Client: The target is the bacterial thiamine biosynthesis protein ThiS: MQVLINGEAHALEAPIELAALLQQLGYRGETFAVAHNGGFVARSEYMNTQVESGDSLEIVAPVVGG

The starting antibody Fv is: VH: QVQLVQSGAEVKKPGSSVKVSCKASGGTFRNAAVSWVRQAPGQGLEWMGWIIPRFGITNYAQKFQGRVIITADESSNTAYMELNSLKSEDTAVYYCAKLERKIKIRGGETTENIFDIWGQGTMVTVSS VL: DIVLTQTPLSLPVSLGDQASISCRSSQSLLSSDGINNLHWYLQKPGQSPKLLIYKASNRLSGVPDRFSGSGSGTDFTLKISRVEAEDLGVYFCSQNDKGGDETFGAGTKLELK

Backbone model:
Amino acid sequence: MQVLINGEAHALEAPIELAALLQQLGYRGETFAVAHNGGFVARSEYMNTQVESGDSLEIVAPVVGG
Amino acid sequence: QVQLVQSGAEVKKPGSSVKVSCKASGGTFRNAAVSWVRQAPGQGLEWMGWIIPRFGITNYAQKFQGRVIITADESSNTAYMELNSLKSEDTAVYYCAKLERKIKIRGGETTENIFDIWGQGTMVTVSS
Amino acid sequence: DIVLTQTPLSLPVSLGDQASISCRSSQSLLSSDGINNLHWYLQKPGQSPKLLIYKASNRLSGVPDRFSGSGSGTDFTLKISRVEAEDLGVYFCSQNDKGGDETFGAGTKLELK
């Protein structure tokens, strides 16, 4: 499956929970913000948000190392 | 390939304001945060704050709370730092900066390259 | 605010020397997830600062392996195994532990004897 992350295409093995994907990408702590298909995702909803083929993610961290 | 180009040097009188611009060339601020850091002549670095333009989220250093306004225009890829009620101790070079994080995913493995990108600096001189 | 104390403030060296720069934090920078939120910058003469090492020990892409960062909690060290001319300048540690002001150490000037 393919998703856009910050405007770049990435191949994933299968649909994945947003919380799990963020960990896989090395995003930790509370210093980043996420939009899923253009909509802001509250941190409490990361485990309830499924990322599927053709989805777009925007992930922004204001501090070093994400 | 991305560059941050800042507005030119300014000379200001005490009590006035300055607004420094920071334009991204060859890229965008859509997926980035922009930090502002200043350096008085011969001195160290002092963090002023950051903005996440995509979400309009700001964080200001306590020292500058109430005097600094950090804004951005996502459509023009330009960030701004306005400092009000200038004093002689505000004489400094003002920098904008952002981080670039390049990610590759292969078979569940993630690798990253991290680069920081800084503007050239803007000298602001406050004198009577 | 978290105060970062760098020592020494000036470090005269000869090319080829090993250099060691200390950064001590007034509060622990070790987060609950095991990450030390301490970073190292170099500002070469006449240039903007550049990040060298993030989260205590991670070198940025393109930073030579003669640079290494170590430490945890309140005590951190940047080492340069063999100083080259391009390494001269002012080194700053910084912290951005959750939610507070980011702060910098006062800097350590690495300069020729």

Where do they meet?

Consultant: The heavy chain (HC) covers target strand residues including H10, A33 to A35, E58 and V60, plus the helix at Q24 and L25. Both it and the light chain (LC) hold the target's tail, P62 to G65. Numbering is sequential along each chain. All structures and binding changes here are computed, with none confirmed by measurement. Each step edits the incumbent, the best design so far.

Client: Can HC N31R be regarded as beneficial for engaging the target?

Consultant: No, it is predicted to be inconsequential, so the incumbent stays. Arginine keeps the asparagine's contact with target N6 and adds a salt bridge to target E58. HC R30 and R54 already pair with that glutamate, so another positive charge may add little.

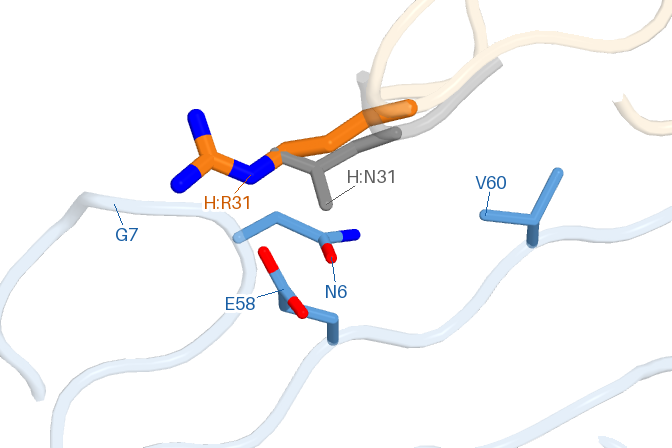
HC N31R beside target N6, G7, E58 and V60, with the old side chain gray, the new one orange and the target blue. Only one of the repeated predictions is pictured each time, with dashes for its possible hydrogen bonds; a bond that most other predictions lack is treated as absent in the text.

Client: How does HC F55Y look for binding?

Consultant: Poor: predicted binding deteriorates sharply, and the edit is dropped. The CDR-H2 phenylalanine rests on target A33, V34, A35 and F40, whereas the tyrosine variant has no reliable placement. This greasy patch may have neither room nor a partner for a hydroxyl.

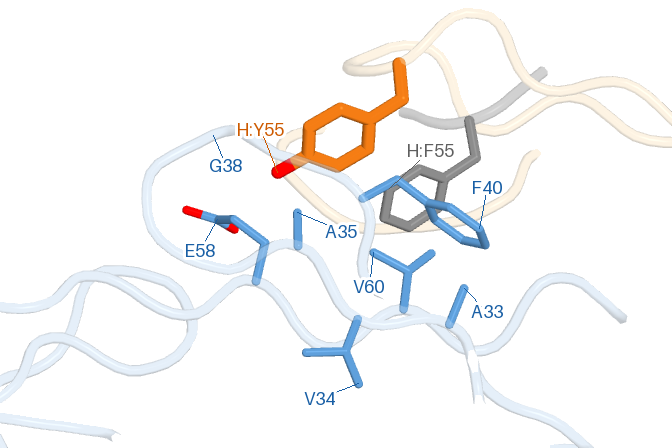
HC F55Y with target A33 to A35, G38, F40, E58 and V60.

Client: If HC F55I and HC G107Y were the only differences from the incumbent, would binding remain the same?

Consultant: No, it is predicted to fall steeply, with no convincing binding arrangement. Isoleucine replaces the flat ring on that patch, and tyrosine replaces a CDR-H3 glycine that only grazes target E13. Lost packing or a constrained loop could be responsible; neither edit is kept.

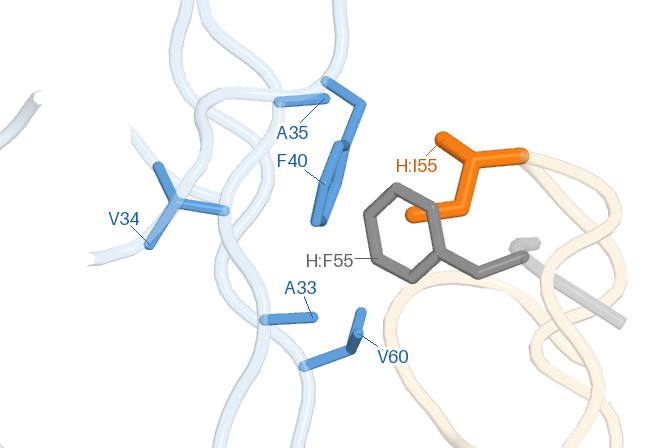
HC F55I with target A33 to A35, F40 and V60.

Client: Can HC A33G be regarded as beneficial?

Consultant: Yes, the prediction improves, making this the incumbent. The CDR-H1 alanine presses on target P62, while glycine merely brushes V60 to P62. Elsewhere, LC D33 gains packing and a salt bridge with target R28. Removing the methyl may let the target settle differently.

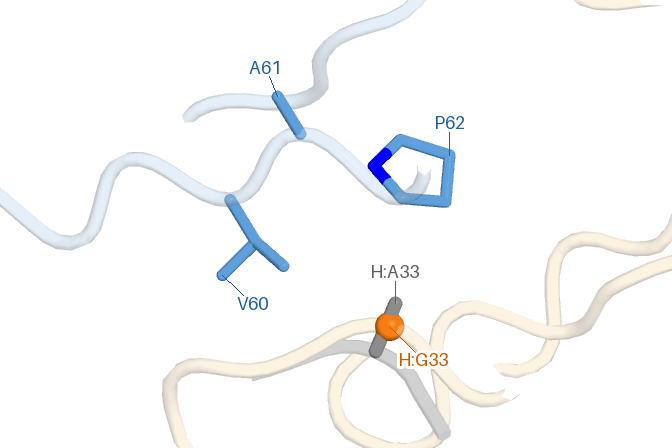
HC A33G with target V60, A61 and P62.

Client: How does HC N31T look?

Consultant: Promising: modelled binding improves, and threonine is carried forward alongside HC G33. Both asparagine and threonine lie against target N6, so the contacts do not explain the gain.

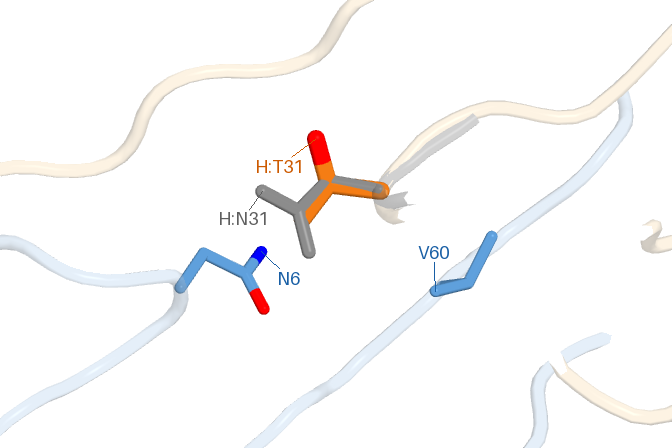
HC N31T with target N6 and V60.

Client: With HC I52P as the only difference, would binding hold steady?

Consultant: No, it is expected to drop greatly, so isoleucine stays. It lies against target V60 and P62, while the proline variant cannot be positioned with confidence. Proline probably gives up hydrophobic reach and may distort CDR-H2.

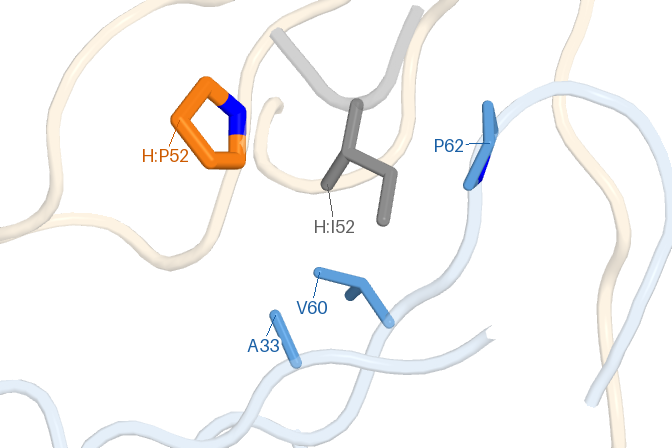
HC I52P with target A33, V60 and P62.

Client: Would LC E102I count as beneficial?

Consultant: No, it makes little predicted difference and is not adopted. Either side chain at this CDR-L3 position touches target V63. Glutamate's methylenes may already supply what that valine needs.

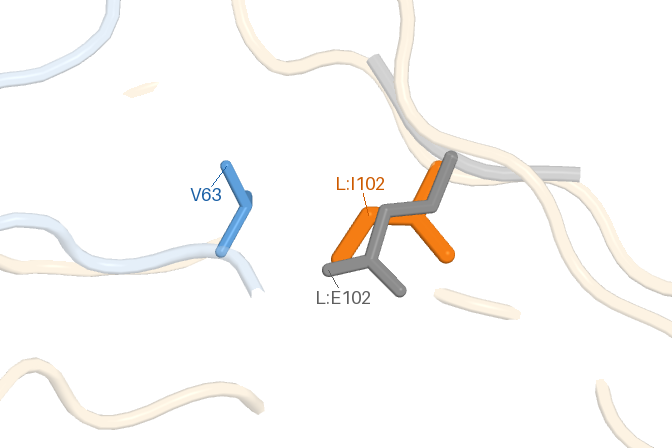
LC E102I with target V63.

Client: How do HC W50S and HC F55P look together?

Consultant: Poor: computed binding is far weaker, with no dependable pose, and the incumbent stands. The tryptophan covers target P62 and V63, and the phenylalanine covers the patch around target F40. Losing both rings plausibly removes much of the nonpolar interface, though their shares cannot be separated.

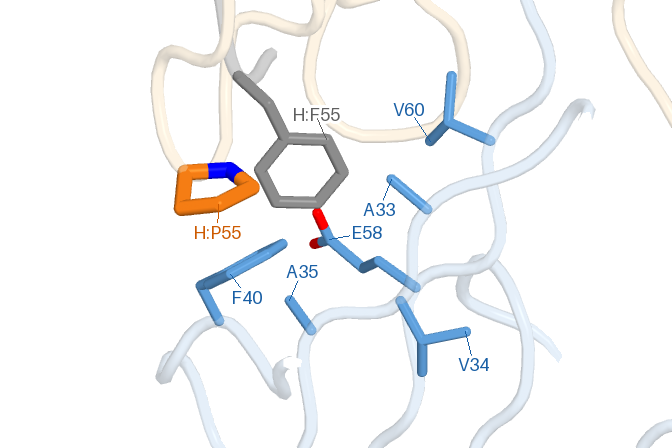
HC F55P with target A33 to A35, F40, E58 and V60.

Client: If only HC T31H changed, would binding remain the same?

Consultant: No, it is predicted to increase, and histidine joins the incumbent. It keeps threonine's contact with target N6, extends to V60 and E58, and hydrogen-bonds to that glutamate. HC F55 also reaches target V60. Since arginine's salt bridge brought no gain, the ring's fit probably matters more than charge.

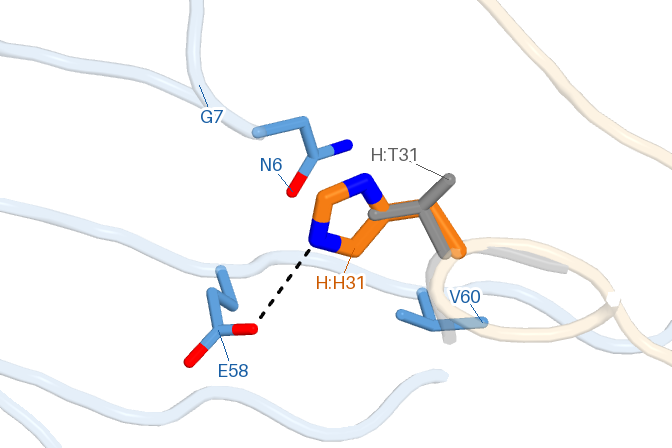
HC T31H with target N6, G7, E58 and V60.

Client: Can LC N37Y be considered beneficial?

Consultant: No, its predicted effect is negligible, so asparagine stays. Tyrosine turns a glancing CDR-L1 contact with target G65 into real packing, but HC K104 loses a salt bridge to target E8. The two may offset each other.

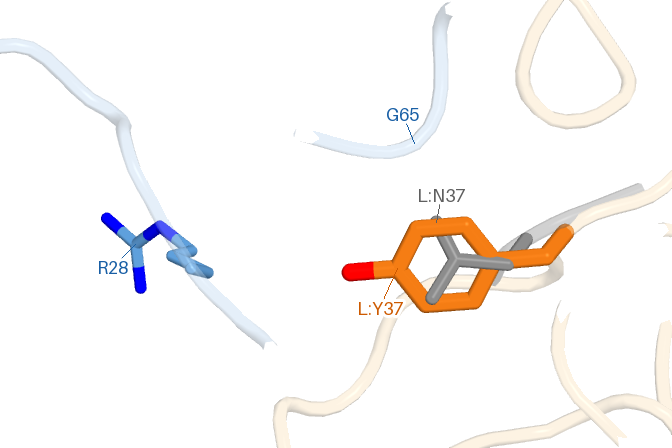
LC N37Y with target R28 and G65.

Client: What is the outlook for HC R54H?

Consultant: Poor: predicted binding deteriorates markedly, so arginine is retained. It packs against target E58 and forms a salt bridge, whereas the shorter, mostly neutral histidine hardly reaches it. HC H31 also loses its packing on E58, and HC K104 its bridge to target E8. Length and positive charge both seem important here.

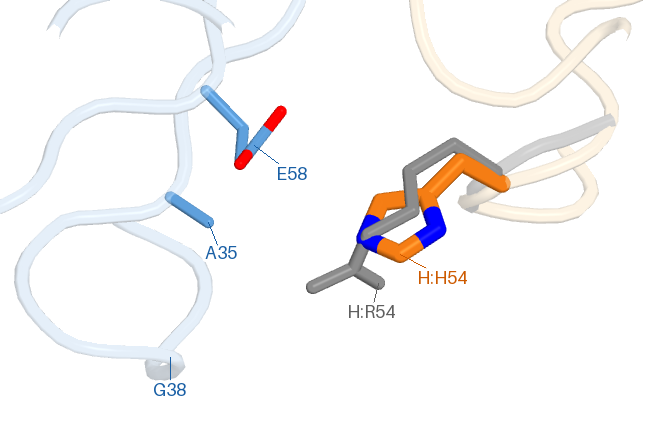
HC R54H with target A35, G38 and E58.

Client: Would binding stay the same with just HC I105L?

Consultant: Yes, it is expected to, and the incumbent is unchanged. The CDR-H3 isoleucine touches target H10 and L25; leucine keeps only L25, and HC T110 loses its hydrogen bond to the target Q24 backbone. Covering L25 may be what matters most at this position.

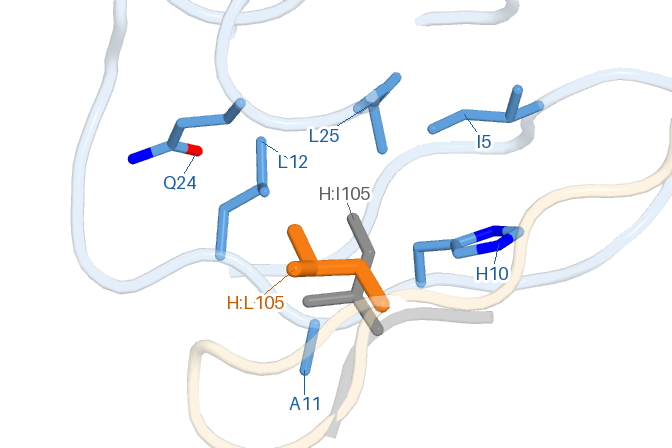
HC I105L with target I5, H10 to L12, Q24 and L25.

Client: Can HC L99I with HC F115E be regarded as beneficial?

Consultant: Yes, the pair is predicted to help, and both enter the incumbent. Leucine touches target V63 and V64, isoleucine only V64, and neither residue at HC 115 makes lasting target contact. HC W50 gains packing on target T31 and V63, and LC L51 on V64, while HC F55 leaves V60. These CDR-H3 edits may reseat the tail, but neither can be credited alone.

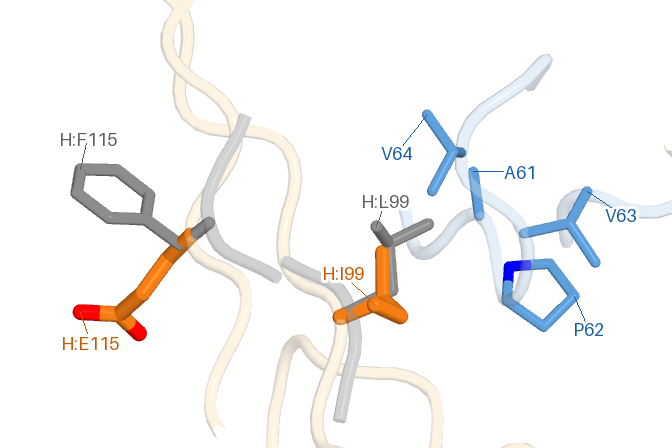
HC L99I and HC F115E with target A61 to V64.

Client: How does HC H31P with HC G33L look?

Consultant: Poor: modelled binding is much worse, and both are discarded. Proline keeps target N6 but gives up histidine's contacts with E58 and V60. Leucine presses on target P62, which HC I52 loses, and HC W50 loses target T31 and V63. New contacts from HC I99 to target V63 and HC R101 to the target G26 backbone do not compensate. Crowding would fit the earlier preference for glycine, but proline could also be responsible.

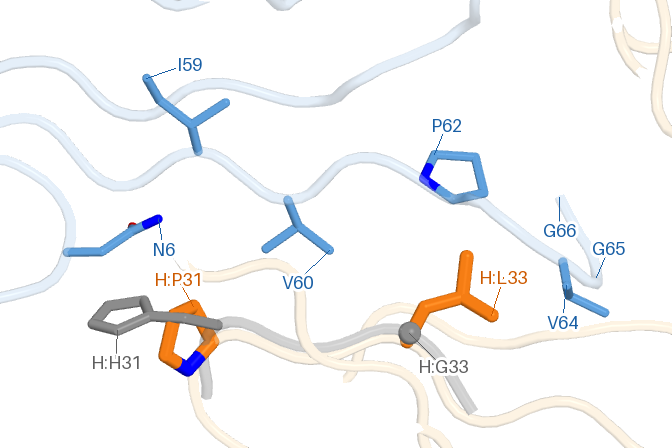
HC H31P and HC G33L with target N6, I59, V60, P62 and V64 to G66.

Client: If LC G99E were the only difference, would binding remain the same?

Consultant: Yes, according to the prediction, so glycine stays. It skims target T31, while glutamate brings a like charge near target E30, and HC F55 regains target V60. Any repulsion appears mild or offset.

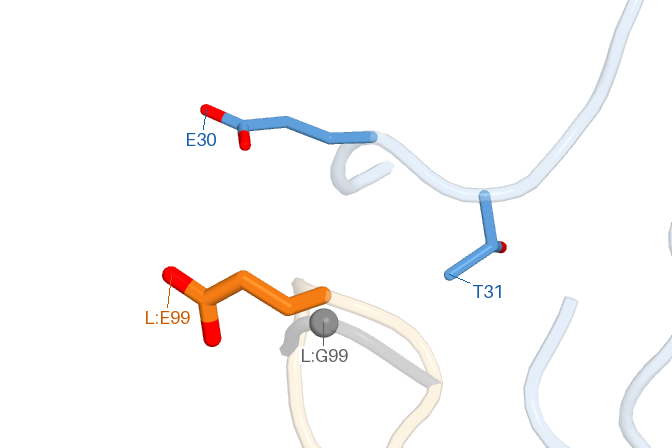
LC G99E with target E30 and T31.

Client: Which design is best overall?

Consultant: The one carrying HC N31H, A33G, L99I and F115E. Its modelled interface is confident, and it is predicted to bind far better than the start: VH: QVQLVQSGAEVKKPGSSVKVSCKASGGTFRHAGVSWVRQAPGQGLEWMGWIIPRFGITNYAQKFQGRVIITADESSNTAYMELNSLKSEDTAVYYCAKIERKIKIRGGETTENIEDIWGQGTMVTVSS VL: DIVLTQTPLSLPVSLGDQASISCRSSQSLLSSDGINNLHWYLQKPGQSPKLLIYKASNRLSGVPDRFSGSGSGTDFTLKISRVEAEDLGVYFCSQNDKGGDETFGAGTKLELK

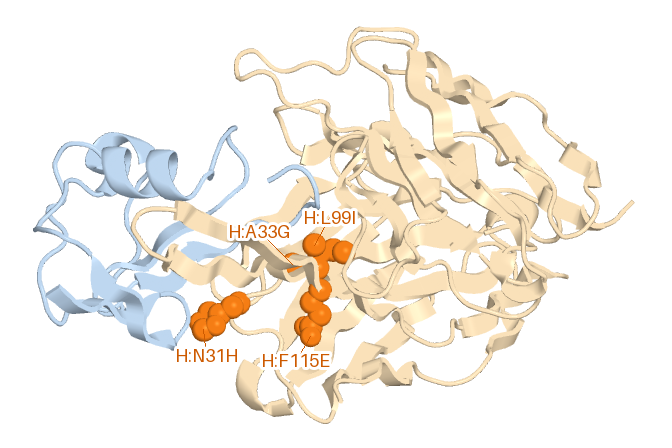
The final complex, with the target pale blue, the binder pale orange and side chains that differ from the start as orange spheres.

Client: What does this target want from a binder?

Consultant: The predictions favor phenylalanine at HC 55 on target A33 to A35 and F40, and isoleucine at HC 52 on V60 and P62. Target E58 suits a long positive side chain at HC 54 and a hydrogen-bonding histidine at HC 31, supported by HC R30. Near target P62, glycine is preferred at HC 33.

In the best model, HC W50 and I99 with LC H39, L51 and Y54 enclose the target's nonpolar tail. HC R101, I103 and I105 cover the target's L25 and Y27 region, and LC D33 pairs with target R28. HC E115 is favored only as tested, together with I99.

The predictions argue against a hydroxyl on the HC 55 ring, proline at HC 52 and histidine at HC 54. Less certainly, since the evidence comes from paired edits, they discourage bulk at HC 33 and removing the CDR-H2 aromatic rings. An extra contact alone, such as another salt bridge to target E58, need not improve predicted binding.